# A minibinder against archaeal S-adenosylmethionine decarboxylase proenzyme

Target sequence: MKIEVGIQVISEICGCNPDIISKKEVLGPLLDKIVEEVGLTVLTHRHHQFKPGGVTSFYMLAESHLALHTWPEYGYCALDIFTCGDRNKALEASRRISKVLEAEDVKERVISRGVEEFEQKIKIKKAVTAFH

Starting binder, 86 residues: GKMTKEEVIKLVEEALEELKKYSKEDAEIIKKMLDLLKNAKFDEFFHLYWKHSELSGKYIFVMLLIMLAFVVLEEEDEKEEKKEAS

Folding the sequences together gives this model.
Amino acid sequence: MKIEVGIQVISEICGCNPDIISKKEVLGPLLDKIVEEVGLTVLTHRHHQFKPGGVTSFYMLAESHLALHTWPEYGYCALDIFTCGDRNKALEASRRISKVLEAEDVKERVISRGVEEFEQKIKIKKAVTAFH
Amino acid sequence: GKMTKEEVIKLVEEALEELKKYSKEDAEIIKKMLDLLKNAKFDEFFHLYWKHSELSGKYIFVMLLIMLAFVVLEEEDEKEEKKEAS
């Protein structure tokens, strides 16, 4: 039995500029700026560089998270934002990310999300608190 | 306030104990993810993570702990590389 806890914004972002999505030194500052300007509180984050190109970016936010993975060879990015409460900031972040990537097409879904009963035993709040 | 390597691994292992009761198959995949992270095989970890991207929607908290483990373990690995280079 799932307990509804928030929403997940899932975006397939197509026709992105390969020069923007290939290197973390270009993409990272752009994402950092968007997350800050939207007003999302970053607890920790990491940008991981793939060779010869492509980036996975992860942000642990207060009671949410954001992940982006890029495939420069296809001009494609997958965006995943989960939030427990601040859905307007998540949707704004999604919109701004797609724009900065110079996307030609975006397929966005907003899904109500719950956690399975067994997951309620997981000490996720303890992990989040460790970053406060 | 940052988690240690040992603390984050313990949290993931505890989550996997609960997941095993629910789905042994999914627990095995995520255990492989943790093992790759513990051995600093970060590219291989991300390949496996995105190969099984459906798990992020299936197990929100478990997969959040996995990504937190990535953050902690990569940061520790980076520090160790700097010490060895100096």

The site on the proenzyme has two parts. One is a face of β-strands bearing R46, H48, T56, F58, H69 and D80, with F50 on an adjoining loop. The other is the C-terminal stretch, from E116 through F118, E119 and I122 to F131. The helical binder meets the strands with helices 3 and 5, and the C-terminal stretch with helices 1 and 5.

All structures and effects on binding here are computed predictions, and none has been measured.

## 1. D43Y

With D43Y in place, the target is predicted to be engaged less well than by the starting design, the current lead. In binder helix 3, D43 hydrogen-bonds to target H48 and lies against target F50. Tyrosine keeps only the F50 contact, and the binder shifts, suggesting that the short polar side chain helps position it.

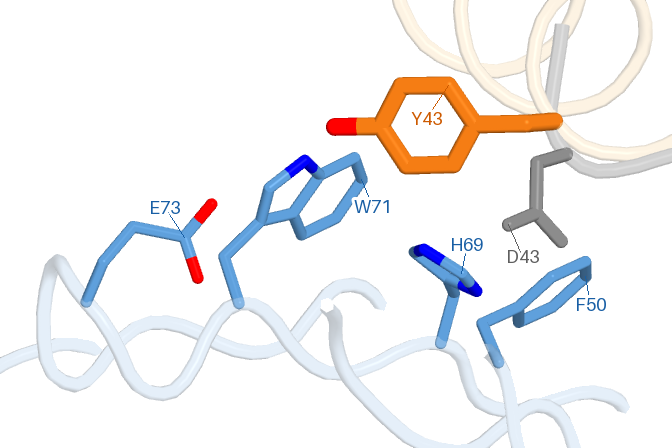
D43Y near target F50, H69, W71 and E73, with the old side chain gray, the new one orange and target residues blue. Dashes in these pictures mark polar contacts in a single prediction; only those that persist from model to model count as bonds in the text.

## 2. Y59K

The Y59K binder is expected to bind more weakly than the current lead. Y59, in the loop before binder helix 5, rests against target F118. Lysine instead reaches target Q8 and forms a salt bridge with target D80 as the binder moves. The new charge pair apparently cannot replace the aromatic contact.

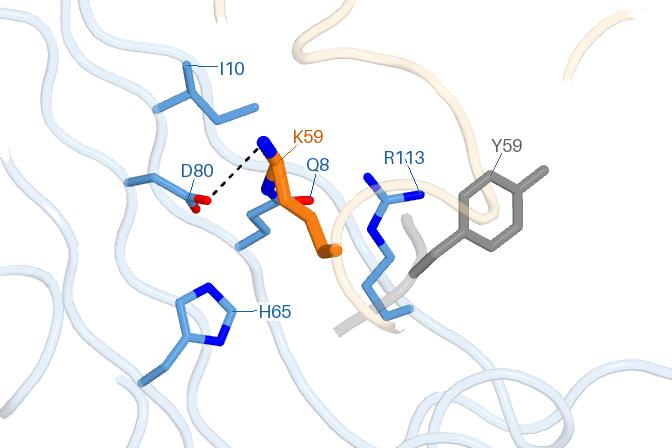
Y59K with target Q8, H65, D80 and R113.

## 3. F42Y

In the presence of F42Y, modelled binding appears essentially unaffected. Either ring at this helix 3 position lies against target H48, and the added hydroxyl finds no new partner on the target. The current lead stands.

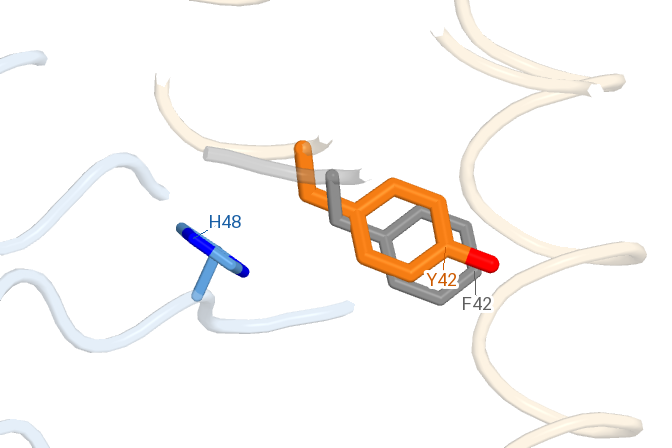
F42Y beside target H48.

## 4. Y59Q

In silico, Y59Q should lower affinity for the target. Glutamine leaves target F118 for target F82, the binder shifts, and binder Y22 loses its hold on target E116. A neutral replacement fails much as a charged one does, which points to the missing ring.

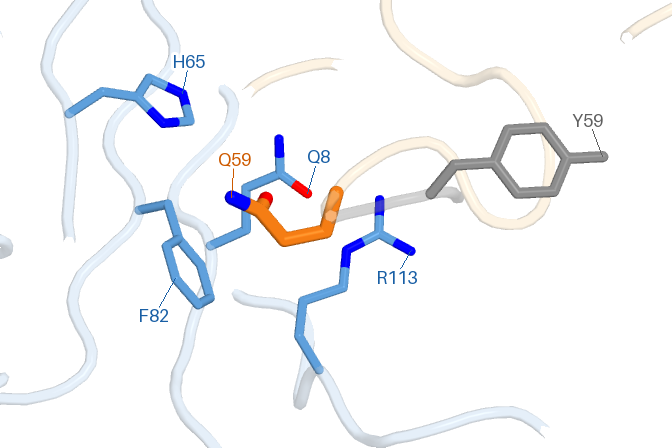
Y59Q with target Q8, H65, F82 and R113.

## 5. I60P

With I60P, predicted engagement is about as good as the current lead's. At the start of binder helix 5, I60 touches target F82 and R113, and its backbone hydrogen-bonds to target E119. Proline, which has no amide hydrogen, keeps only the F82 contact. It may be tolerated because it suits a helix's first turn, but it is not carried forward.

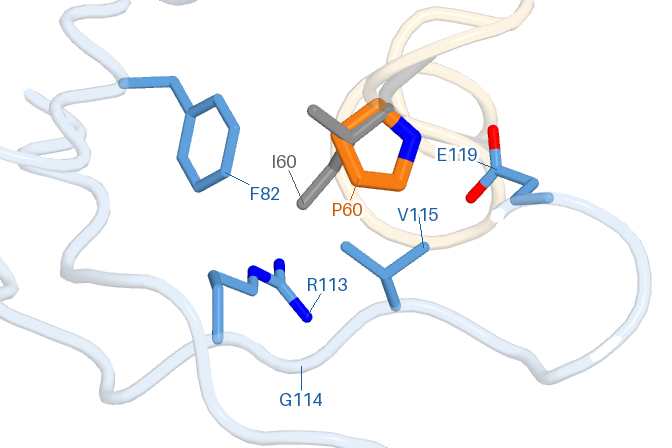
I60P with target F82, R113, V115 and E119.

## 6. Y59G

Y59G gives a binder predicted to bind more weakly than the current lead. Without a side chain, this loop position only grazes target F118 and E119, and binder Y22 again releases target E116. All three replacements give up the tyrosine's packing against F118, the likeliest common cause.

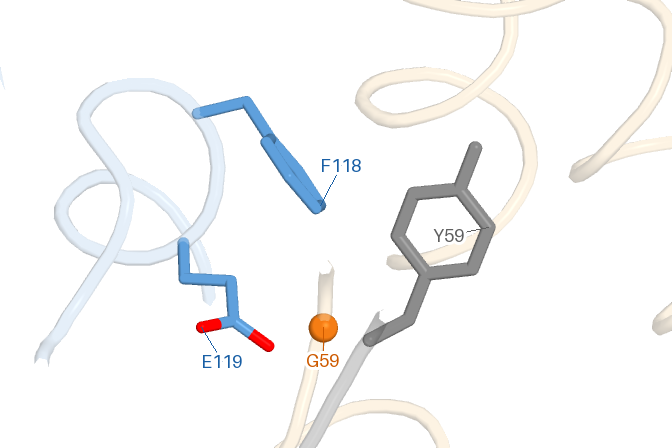
Y59G near target F118 and E119.

## 7. L19W

In the presence of L19W, computed binding appears diminished. L19, in binder helix 1, also sits against target F118. Tryptophan makes no lasting target contact, the binder shifts, and its Y22 parts from target E116. The large ring probably cannot fit where leucine does, despite being hydrophobic.

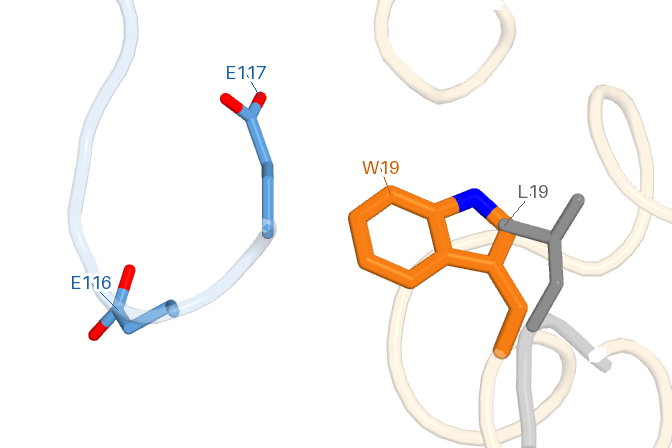
L19W near target E116 and E117.

## 8. F70W

In silico, F70W should raise affinity greatly. In binder helix 5, F70 lies on target R46 and H48. Tryptophan keeps both and extends to target H47 and F58. Its broader ring plausibly covers more of the strand face, where arginine and aromatic side chains make good stacking partners. Binder W50 loses its hydrogen bond to target H69, yet the design becomes the current lead.

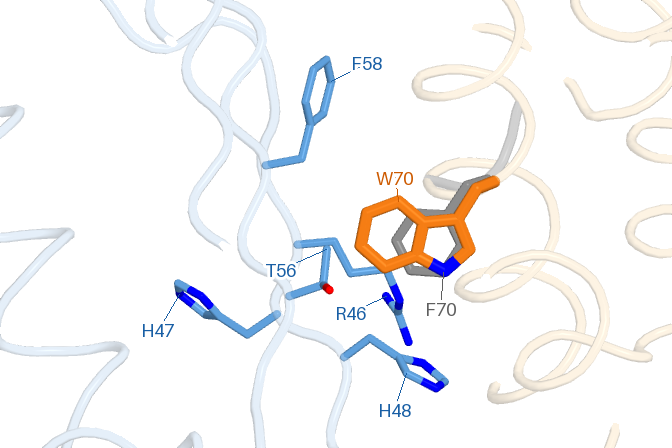
F70W with target R46, H47, H48 and F58.

## 9. F46L

With F46L added, the target is predicted to be engaged better than by the current lead. Leucine in binder helix 3 touches the same target residues as phenylalanine: H48, F50 and T56. Nearby, binder D43 and H47 gain contact with target F50, and binder W50 hydrogen-bonds to target T56. The smaller side chain may let the helix settle more snugly. The current lead now carries F70W and F46L.

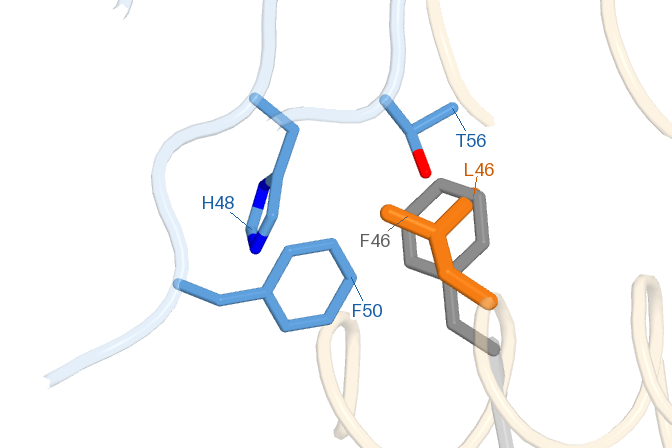
F46L with target H48, F50 and T56.

## 10. G57W

The G57W binder is expected to bind far more weakly than the current lead. G57, in binder helix 4, makes a backbone hydrogen bond to target R113. Tryptophan lies against target E116 and F118 instead, and the binder shifts, breaking its hydrogen bonds from Y22 to target E116 and from D43 to target H48. There seems to be no room for such bulk in the original arrangement.

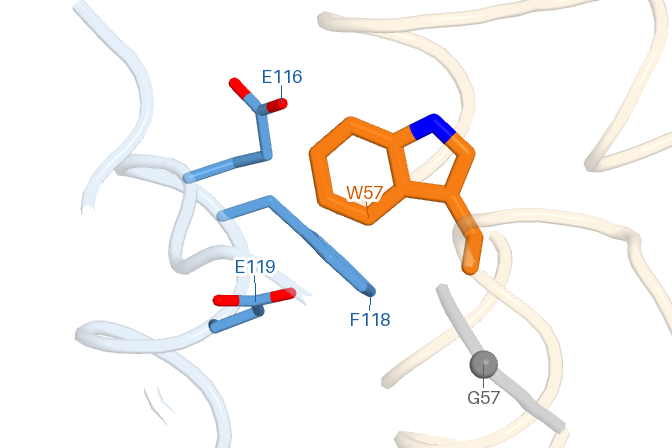
G57W with target E116, F118 and E119.

## 11. F42L

In the presence of F42L, predicted binding appears diminished. Binder F42 only brushes target H48 in the current lead, and leucine makes fuller contact, so the local contacts do not explain the result. Since tyrosine was tolerated earlier, a ring here may help support the binder's own fold.

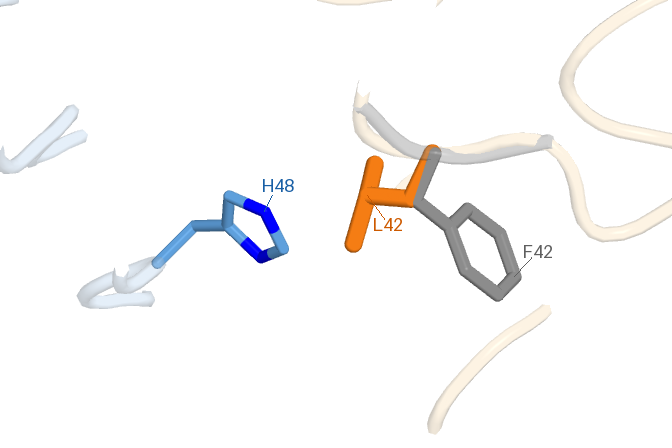
F42L beside target H48.

## 12. F61H

In silico, F61H should raise affinity. Near the start of binder helix 5, F61 touches target V115, E119, I122 and I124, with a backbone hydrogen bond to E119. Histidine keeps all of this except I122. Elsewhere, binder S56 gains hydrogen bonds to target Q8 and D80, although those also appear with the unfavorable F42L. A smaller, polar ring may better suit a spot beside a glutamate. F61H joins F70W and F46L in the current lead.

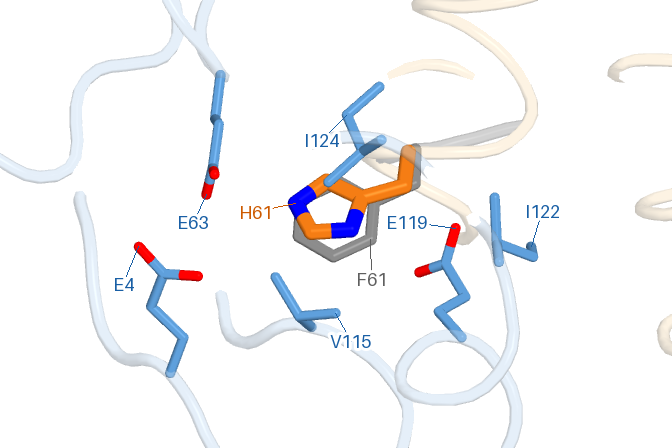
F61H with target V115, E119, I122 and I124.

## 13. L19R

With L19R, the target is predicted to be engaged far less well than by the current lead. Like tryptophan, arginine gives up target F118 without finding a stable partner. The binder shifts, and its helix 1 residues L11 and E14 lose target K123. Both results suggest that this position needs a compact nonpolar side chain.

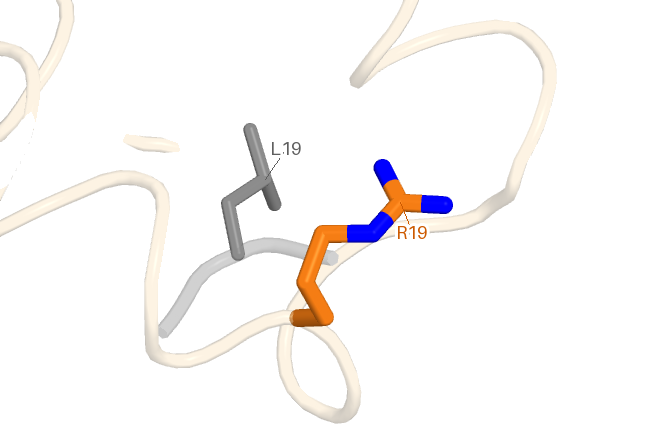
L19R, with no target residue near enough to be drawn.

## 14. E74D

The E74D binder is expected to bind about as strongly as the current lead. In binder helix 5, E74 forms a salt bridge with target R46 and a hydrogen bond to target H48. The shorter aspartate keeps the salt bridge but drops the hydrogen bond, which therefore seems dispensable. The current lead retains E74.

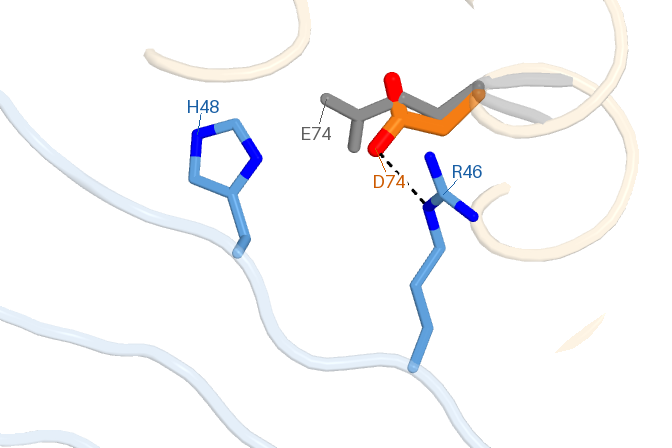
E74D with target R46 and H48.

## 15. V62E

In the presence of V62E, predicted binding appears greatly diminished. V62, early in binder helix 5, nestles against target F118 and E119 and hydrogen-bonds to E119 through its backbone. With glutamate, no reliable bound arrangement emerges, so the new contacts are unknown. A negative charge between an aromatic ring and another glutamate is a plausible cause.

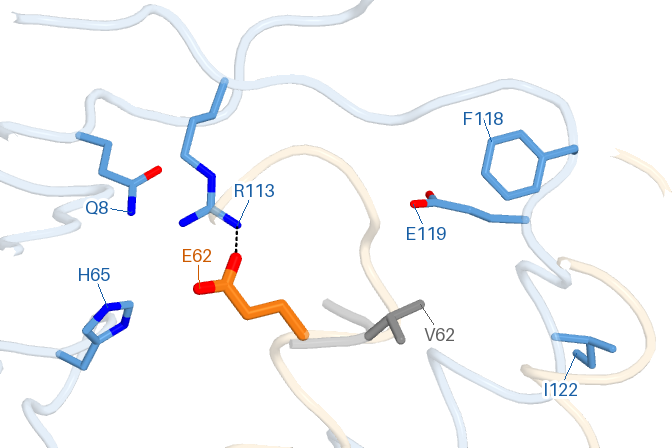
V62E near target R113, F118, E119 and I122.

## 16. E74F

In silico, E74F should lower affinity. Phenylalanine still lies against target R46 but forms neither the salt bridge nor the hydrogen bond to target H48. Binder V71 and E78 also lose their contacts with R46. Given that aspartate is tolerated, the negative charge appears to be what matters.

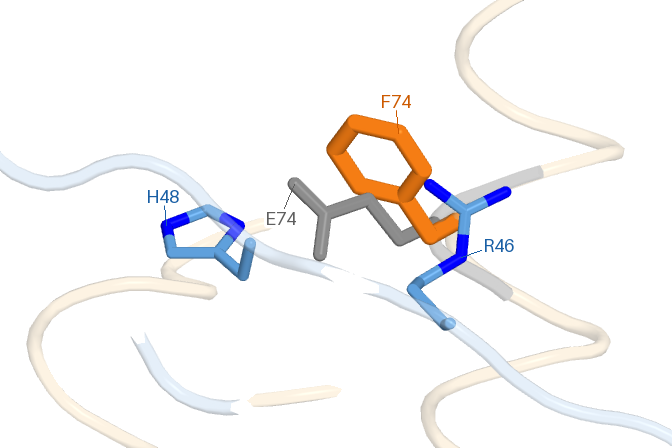
E74F with target R46 and H48.

## The resulting design

The best design combines F70W, F46L and F61H. It is predicted to bind far better than the start, and its interface is modelled with confidence.

Final sequence: GKMTKEEVIKLVEEALEELKKYSKEDAEIIKKMLDLLKNAKFDEFLHLYWKHSELSGKYIHVMLLIMLAWVVLEEEDEKEEKKEAS

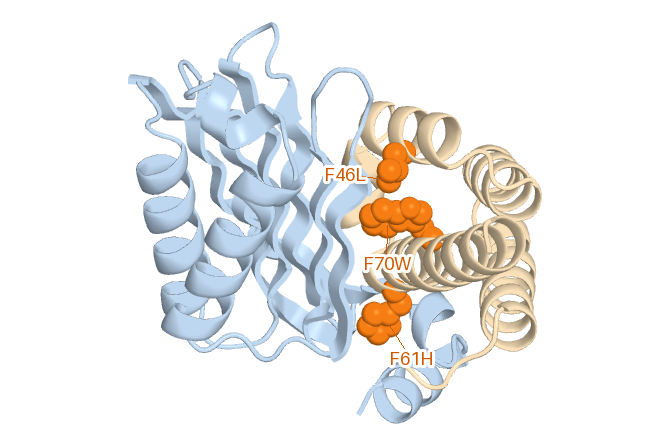
The final complex, with the target pale blue, the binder pale orange and the changed side chains as orange spheres.

## What this target wants from a binder

On the strand face, the predictions favor a broad aromatic at binder position 70, spanning target R46, H48 and F58. They favor leucine over phenylalanine at binder 46, aspartate over tyrosine at 43, and a ring at 42. Target R46 is best met by an acid at binder 74, with either length serving.

Around target F118, they favor a nonpolar cluster of binder L19, Y59 and V62. Next to it, backbone groups at the start of binder helix 5 hydrogen-bond to target E119. Histidine is preferred to phenylalanine at binder 61, and 60 tolerates proline. Binder M3, W50, L64, L65 and L68 supply further packing, but are never varied, so their preferences are unknown.

The predictions argue against charge at binder 19 or 62, a bulky ring at 19 or 57, and losing the ring at 59 or the acid at 74. New contacts alone are a poor guide, since several designs that gain them while shifting the binder are predicted to bind more weakly.